Client: The target is a cyclase from Actinomycetes, with this sequence: MIIARMAPADEHEVAAIFGSYDQTSMPHEIGVRSRSLFRFHELYVHLIEFDRPGPEAMKIAQSLPDFRRISEELRPYITAYDPNWQSPRDAMAQRFYHWTAAPEGVARPQAGGRR

The starting minibinder is: SMTFEEIMLKWYKDNGIDIEDPEVKLEMEMMLSYYKFNVGGKKAKEKISKKEAIQYLLMFLLFFG

Computed backbone of the complex, before any changes:
């Protein structure tokens, strides 16, 4: 989950940029499962889910001309959240608690042996 | 001034992040690869401002973070 800044007036332009590329085959080729963009005042939140490991997704993206274009188109609109940025981790939300109701039973053949 | 890689390493060390952690090493390698993809291998070894480096890292994080 990535935290940045975006002017509220740019919300529709940023959504249009992502929408123009997300309607093509590009996100599927890279392995993007979902993208959600949230705004709270000038706070920008980006949630992305992949169906493949990050290194594989990046290798594929680097073979696609449209990927460089979308990167360049977004640069004017999205800036660092913390003006005193000390590391890349200052743009990343820290998970400090995690719970799932979905048990790992899918990965437990002993329990699945009765299926 | 520093290169992109030097800036990135300094950020991690200054924040107490273990750069020997395999997941951290992979993240740093992906960040460097992304930067090289955008500027080219020769330019990736040139010095860059902290402000400009932050912008490249933010773009990387938006797509792969």
């Amino acid at each position: 989950m990535i935290i940045a800044r975006m002017a509220p007036a740019d919300e529709h332009e940023v959504a249009a940029i992502f929408g123009s590329y997300d309607q093509t085959s590009m996100p599927h080729e890279i392995g993007v499962r979902s993208r959600s963009l949230f705004r709270f005042h000038e706070l920008y939140v980006h949630l992305i889910e992949f169906d493949r490991p990050g290194p594989e997704a990046m290798k594929i993206a680097q073979s696609l001309p449209d990927f460089r274009r979308i990167s360049e188109e977004l640069r004017p609109y999205i800036t660092a959240y913390d003006p005193n940025w000390q590391s890349p981790r200052d743009a990343m939300a820290q998970r400090f608690y995690h719970w799932t109701a979905a048990p790992e039973g899918v990965a437990r053949p002993q329990a699945g042996g009765r299926r | 001034s520093m290169t992109f890689e030097e800036i990135m390493l300094k950020w991690y060390k200054d924040n107490g992040i273990d750069i020997e952690d395999p997941e951290v090493k992979l993240e740093m390698e992906m960040m460097l690869s992304y930067y090289k993809f955008n500027v080219g291998g020769k330019k990736a070894k040139e010095k860059i401002s902290k402000k400009e480096a932050i912008q490249y890292l933010l773009m990387f994080l938006l797509f792969f973070g």

Consultant: Every structure and outcome here comes from computational prediction, and none from a binding measurement.

Client: What does F37K+L61Y+F64V do? The binder's Phe37 rests on target Gln62, Phe67 and Arg68, its Leu61 on target Ile2, Pro88 and Met92, and its Phe64 on target Ala57, Met58 and Phe67.

Consultant: It is expected to make little difference, so the start remains the working design. Lys37 hydrogen-bonds with target Gln62 and Arg68, Tyr61 keeps target Ile2 and Met92, and Val64 meets target Ile30, Phe50, Met58, Ala61 and Phe67. The new contacts may offset those lost.

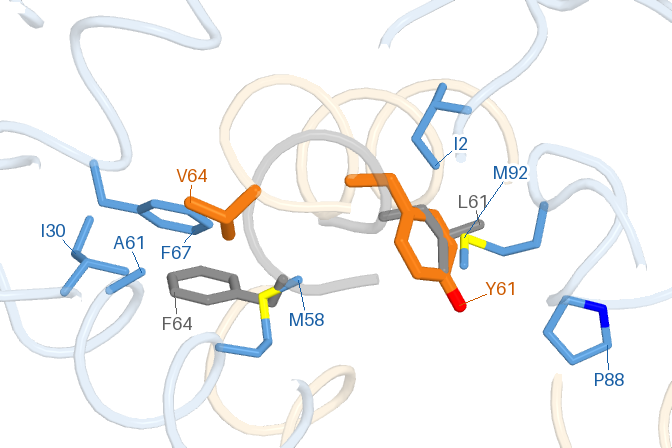
F64V and L61Y near target Ile2, Met58, Phe67 and Met92, with the old binder laid onto the new pose, old side chains gray, new ones orange and target residues blue. Here and below, any dashes link polar atoms that lie close in one sampled model; the discussion ignores those that don't recur across predictions.

Client: And E27M? Glu27, on the binder's second helix, forms a salt bridge with target Arg89.

Consultant: The expected effect is neutral, and the mutation is not kept. Met27 finds no lasting partner, which suggests the salt bridge contributes little.

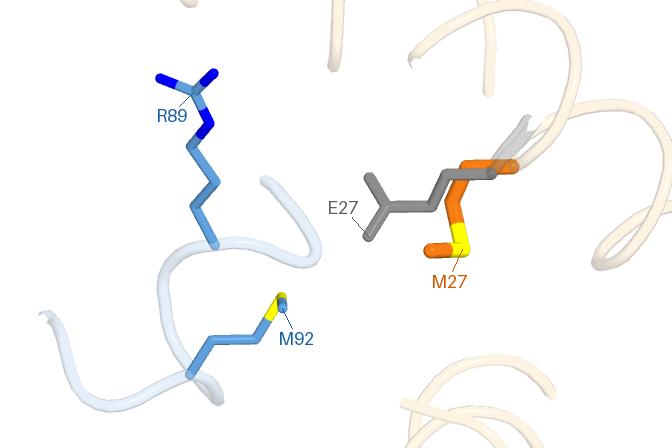
E27M beside target Arg89 and Met92.

Client: How about M30A+L61V+L62R? Binder Met30 lies on target Gly54, Pro55 and Met58. Both leucines touch target Ile2, and Leu62 also reaches target His46 and Ile78.

Consultant: That is expected to hurt. The mutant cannot be placed reliably, so its contacts are unknown. Shrinking two nonpolar side chains and putting a charge into a largely nonpolar site could each be costly.

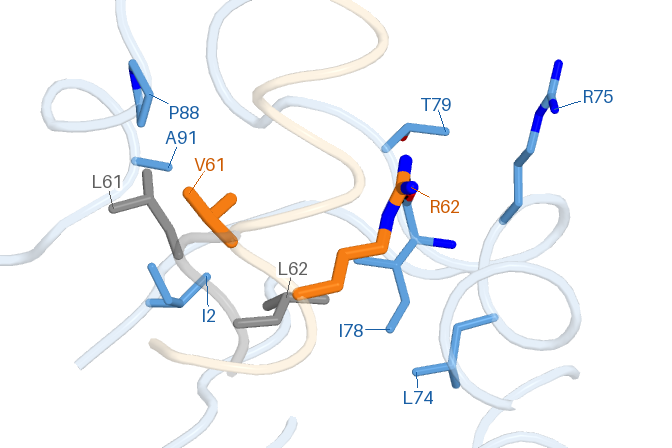
L62R and L61V among target Ile2, Leu74, Ile78 and Pro88.

Client: In W11N+E27T+L58W, the binder gives up Trp11, on target Gln86, Ser87 and Pro88; Glu27, paired with target Arg89; and Leu58, against target Ala4, Ile78, Thr79 and Trp85. What follows?

Consultant: The combination is expected to hurt, and its position on the target is uncertain. Tryptophan may be too bulky for the leucine's niche, although the three mutations are not separated.

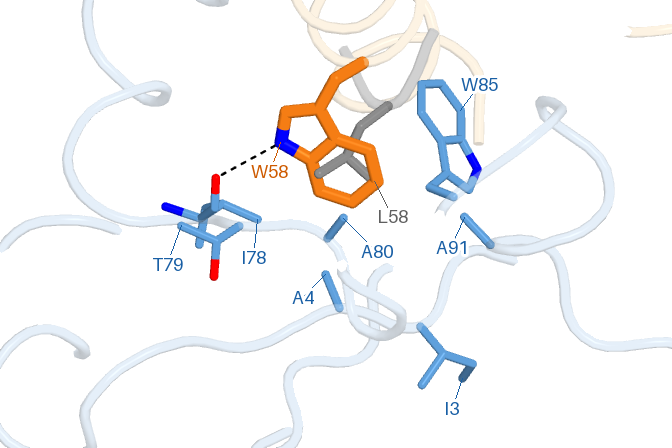
L58W with target Ala4, Ile78, Thr79 and Trp85.

Client: What of I54Y+F63I? On the binder's third helix, Ile54 touches target Trp85, and Phe63 sits against target Phe67, Ile70, Ser71 and Leu74.

Consultant: Expect it to hurt. No dependable arrangement emerges. Isoleucine, which branches close to the backbone, may fit the ring's site poorly, or tyrosine may crowd target Trp85.

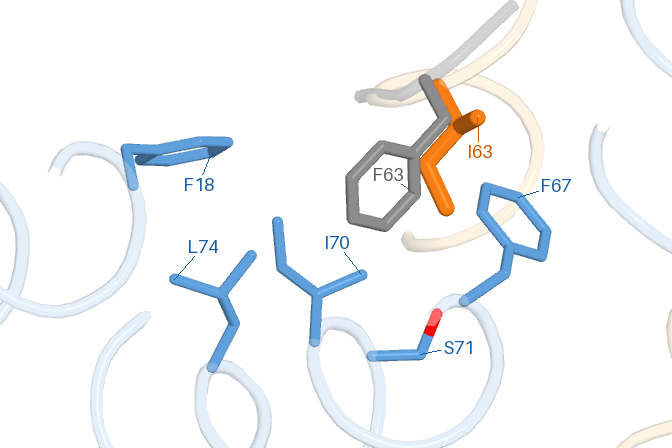
F63I facing target Phe18, Phe67, Ile70 and Leu74.

Client: And F37D+L62M+F64Y? Both binder phenylalanines lean on target Phe67, while the leucine meets target Ile2, His46 and Ile78.

Consultant: This too is expected to hurt, leaving the docking unresolved. Adding a carboxylate and a hydroxyl around a nonpolar patch is a plausible cause, but methionine could share the blame.

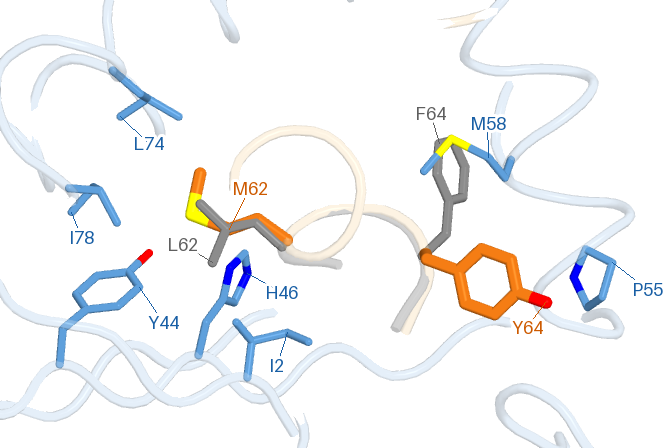
L62M and F64Y near target Ile2, His46, Met58 and Ile78.

Client: L26I+M30W+Y34I alters the binder's second helix. Leu26 and Met30 both touch target Pro55, and Tyr34 lies on target Phe67 while hydrogen-bonding to target Ser71. How does it fare?

Consultant: Together they are expected to hurt. Without a trustworthy complex, I can only suggest that the tyrosine's ring and hydrogen bond are missed, or that tryptophan lacks room.

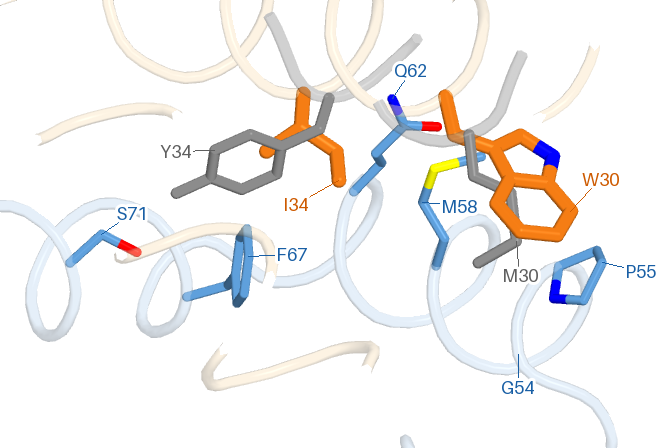
M30W and Y34I opposite target Pro55, Met58, Phe67 and Ser71.

Client: What about F63Y alone, at the binder ring that touches target Phe67, Ile70, Ser71 and Leu74?

Consultant: That single added hydroxyl is expected to hurt. The binder no longer settles convincingly, perhaps because the hydroxyl must shed water to enter a snug, mostly nonpolar site.

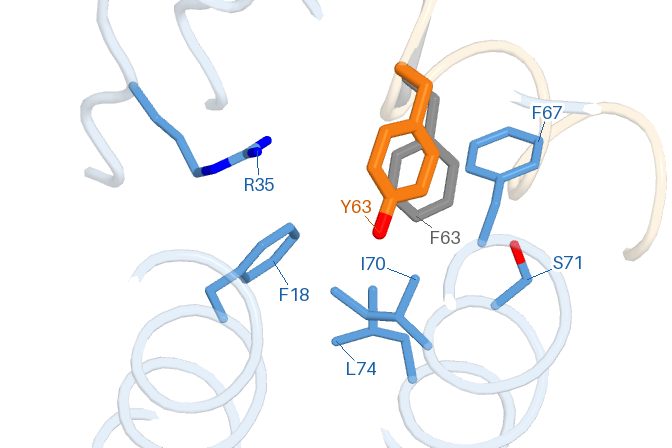
F63Y among target Phe18, Phe67, Ser71 and Leu74.

Client: And L58R, replacing the binder leucine that nestles against target Ala4, Ile78, Thr79 and Trp85?

Consultant: It is expected to hurt. The new contacts cannot be trusted, but a long, charged side chain probably suits those largely nonpolar neighbors badly.

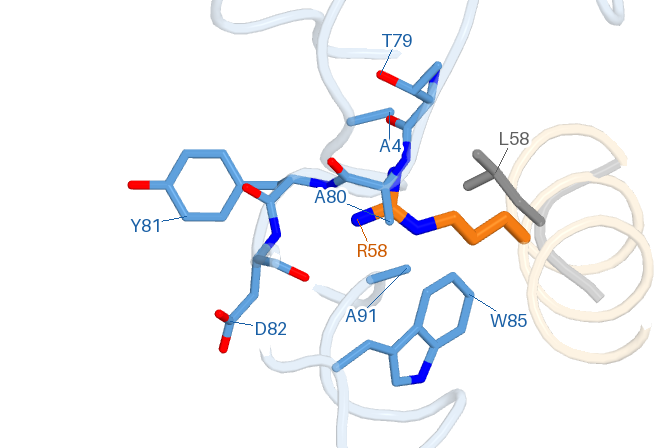
L58R laid onto the earlier design's pose, near target Ala4, Thr79 and Trp85.

Client: What does F63R do in place of the binder ring lying between target Phe67 and Leu74?

Consultant: Arginine is also expected to hurt, with no clear placement. Alongside the tyrosine result, this suggests the site disfavors polar groups.

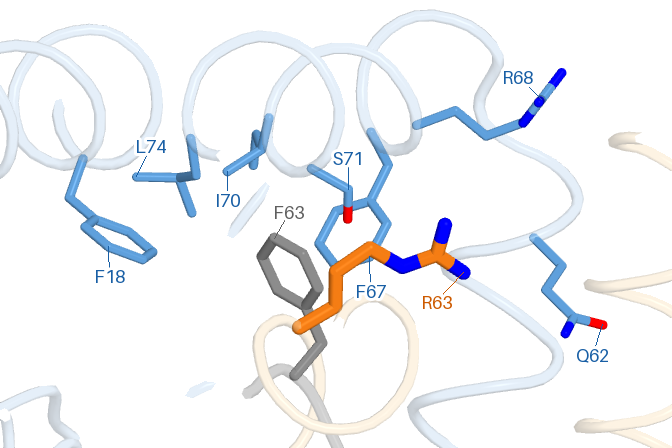
F63R with target Phe18, Phe67, Ile70 and Leu74.

Client: Consider M30Y+I54N+F60I. Binder Met30 and Phe60 both contact target Met58, and binder Ile54 contacts target Trp85.

Consultant: The set is expected to hurt, and the bound geometry is doubtful. It may disturb the fit around target Met58 while taking nonpolar cover from target Trp85.

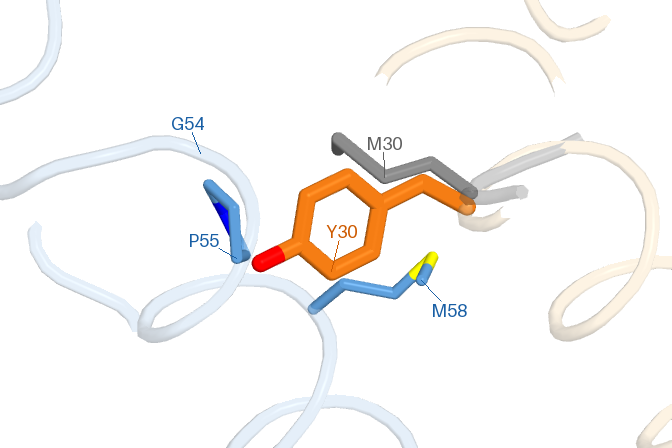
M30Y laid onto the earlier design's pose, beside target Gly54, Pro55 and Met58.

Client: And E27M+S33D+L57M? Binder Glu27 pairs with target Arg89, Ser33 grazes target Met58 and Gln62, and Leu57 rests on target Trp85 and Pro88.

Consultant: This mutant is expected to hurt and offers no reliable contacts. Since E27M alone is neutral, suspicion falls on the other mutations or the combination. Aspartate's charge near target Met58 is one possibility.

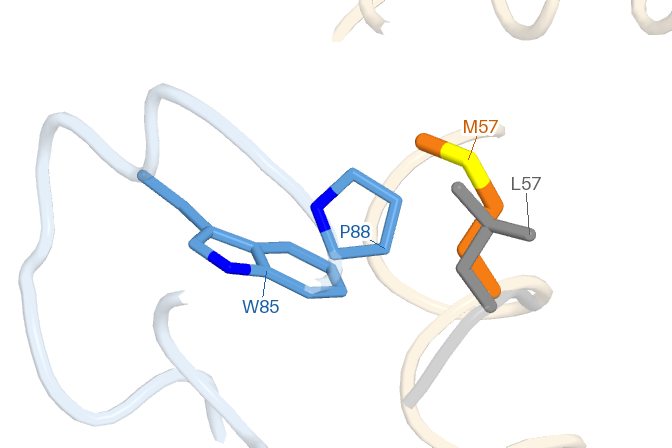
L57M next to target Trp85 and Pro88.

Client: How does M30V+S33L+L62Q do? Binder Met30 covers target Gly54, Pro55 and Met58, Ser33 just brushes the target, and Leu62 touches target Ile2, His46 and Ile78.

Consultant: The expectation is that it hurts, with the binder's location left unclear. Glutamine brings an amide between two target isoleucines, and valine shortens the reach of binder position 30; either might matter.

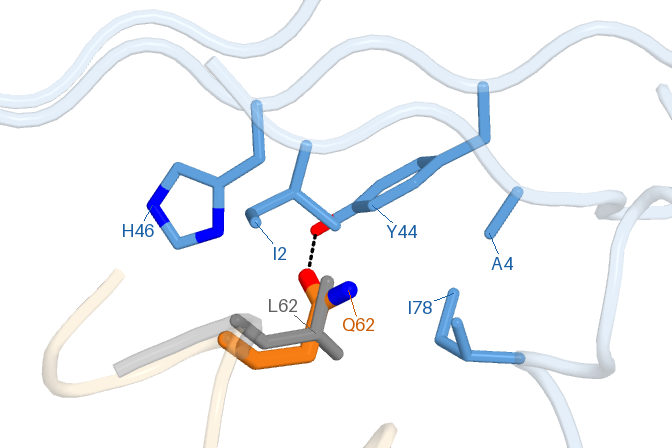
L62Q near target Ile2, Tyr44, His46 and Ile78.

Client: What about F37Y+L61V? The binder's phenylalanine touches target Gln62, Phe67 and Arg68, and its leucine touches target Ile2, Pro88 and Met92.

Consultant: The pair is expected to hurt, so the working design is still the start. No firm binding mode appears. Valine may be too short to replace the leucine, though its effect is not isolated.

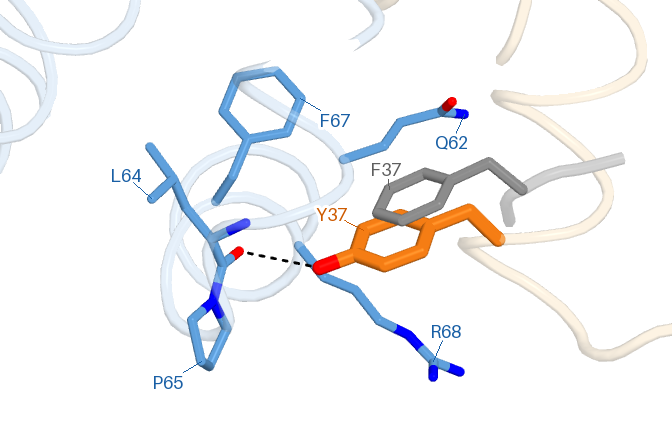
F37Y beside target Gln62, Phe67 and Arg68.

Client: And N38M? Asn38, on the binder's second helix, has no consistent contact with the target.

Consultant: This mutation is expected to help, and it enters the working design. Met38 lies against target Arg68, Ser71 and Glu72, with a backbone hydrogen bond to that arginine. The longer, nonpolar side chain apparently turns an idle position into additional interface.

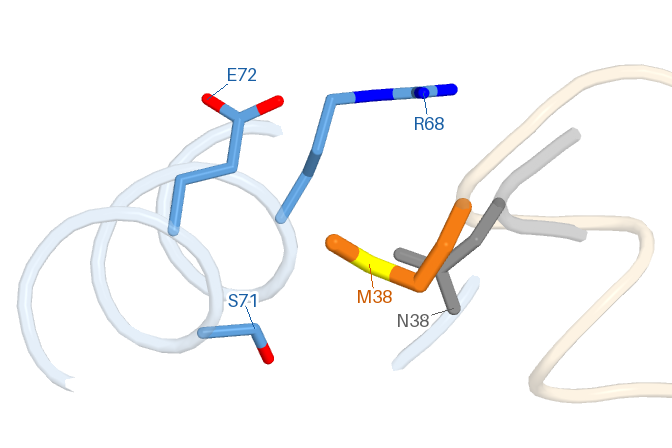
N38M with target Arg68, Ser71 and Glu72.

Client: On that background, what does L26Q+L57M+F63M do? Binder Leu26 touches target Pro55, Leu57 touches target Trp85, and Phe63 now meets target Phe18, Phe67, Ile70, Ser71 and Leu74.

Consultant: The trio is expected to help, and all three carry forward. Gln26 stays on target Pro55, Met57 shifts to target Pro88, and Met63 keeps target Phe18 and Phe67. Flexible, nonpolar methionine may adapt to that site better than isoleucine, tyrosine or arginine. Still, the contacts do not clearly explain the gain, and no single mutation can take the credit.

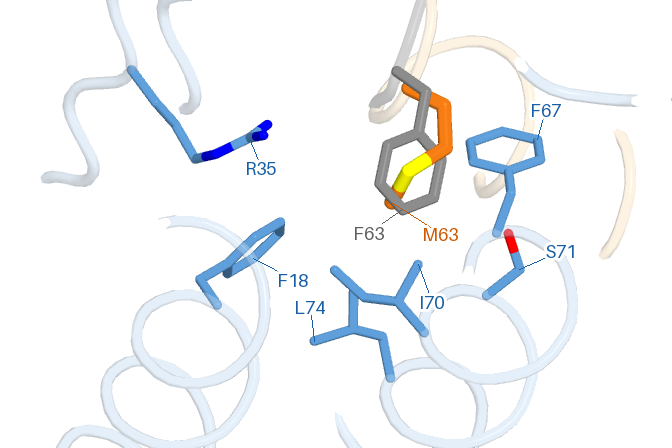
F63M among target Phe18, Phe67, Ile70 and Leu74.

Client: What about N15S? Asn15, on the binder's first helix, hydrogen-bonds to the backbone of target Gln86 and rests against that residue and target Ser87.

Consultant: It is expected to hurt, so asparagine stays. Ser15 bonds to target Ser87 instead, while binder Met30, Met57 and Met63 lose touch with target Met58, Pro88 and Phe18, respectively. The shorter side chain may shift how the whole binder sits.

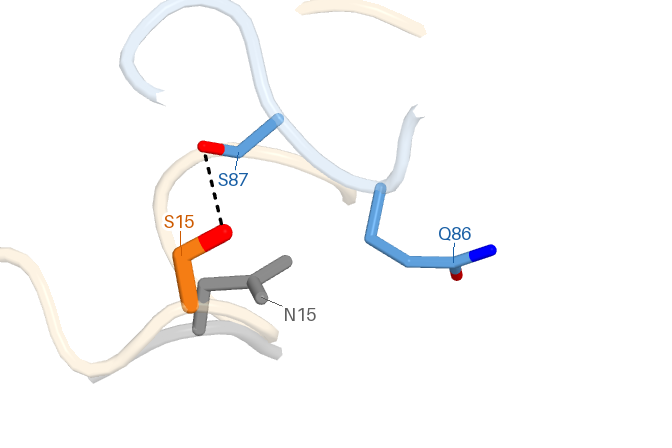
N15S beside target Gln86 and Ser87.

Client: And W11Q+L62V? Binder Trp11 lies on target Gln86 and Ser87, and Leu62 on target Ile2, His46 and Ile78.

Consultant: These are expected to help greatly, and both join the working design. Gln11 keeps the tryptophan's partners and adds a hydrogen bond to target Trp85. Val62 retains target Ile78 and makes a backbone hydrogen bond with target His46, while binder Met63 trades target Phe18 for Ile70. An amide may suit the target's loop, and a smaller side chain may let the third helix seat better, but their shares are unknown.

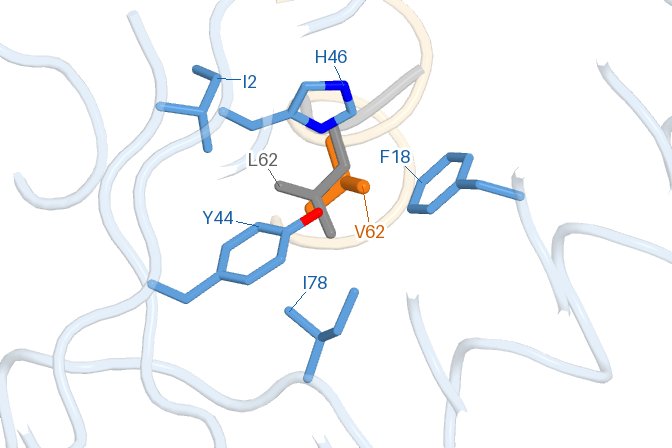
L62V near target Ile2, Tyr44, His46 and Ile78.

Client: What does F37V do, removing the binder ring from target Gln62, Phe67 and Arg68?

Consultant: It is expected neither to help nor to hurt, so Phe37 stays. Val37 touches only target Gln62. Binder Ser33 loses its hydrogen bonds to that glutamine and meets target Met58, which binder Phe60 leaves. As the earlier lysine mutant also suggests, the ring seems dispensable.

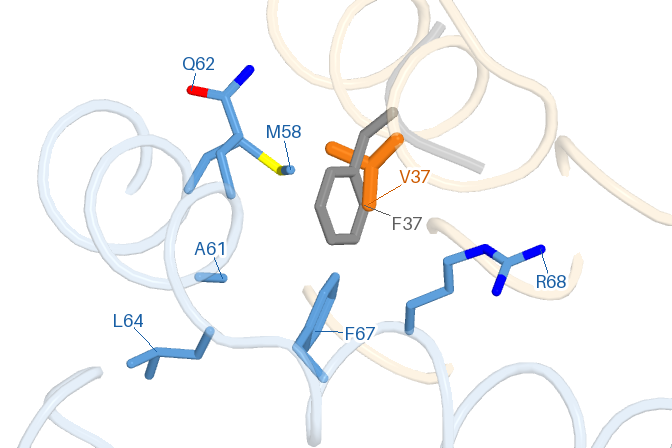
F37V with target Gln62, Phe67 and Arg68.

Client: Which design comes out best overall?

Consultant: The one carrying W11Q+L26Q+N38M+L57M+L62V+F63M. It is predicted to be far better than the start, with a confidently modelled interface.

Its sequence is: SMTFEEIMLKQYKDNGIDIEDPEVKQEMEMMLSYYKFMVGGKKAKEKISKKEAIQYMLMFLVMFG

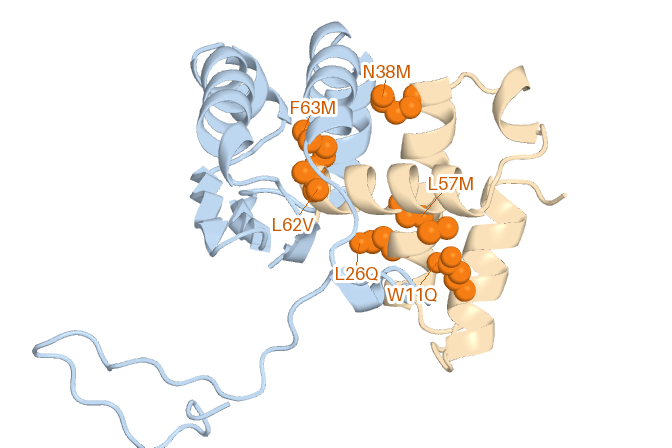
The whole final complex, with the target pale blue, the binder pale orange and side chains that differ from the start as orange spheres.

Client: So what does this target want from a binder?

Consultant: The predictions favor a nonpolar face on the binder's third helix, with carefully sized side chains. That means leucine at 58 against target Ala4, Ile78 and Trp85, leucine at 61 on target Ile2 and Met92, compact valine at 62 by target His46, and methionine at 63 against target Phe67 and Ile70.

On the second helix, they favor methionine at 38, reaching target Arg68, Ser71 and Glu72. Binder Met30 and Tyr34 are worth keeping, though they are only ever changed alongside other residues, while Glu27 and Phe37 look more forgiving. On the first helix, the favored design uses amides, Gln11 and Asn15, to hydrogen-bond with the target's loop at Trp85 and Gln86.

The predictions argue against arginine at binder positions 58 and 63, tyrosine at 63 and serine at 15. With less certainty, because the evidence comes from combined mutations, they also disfavor tryptophan at 58, valine at 61 and polar side chains at 62.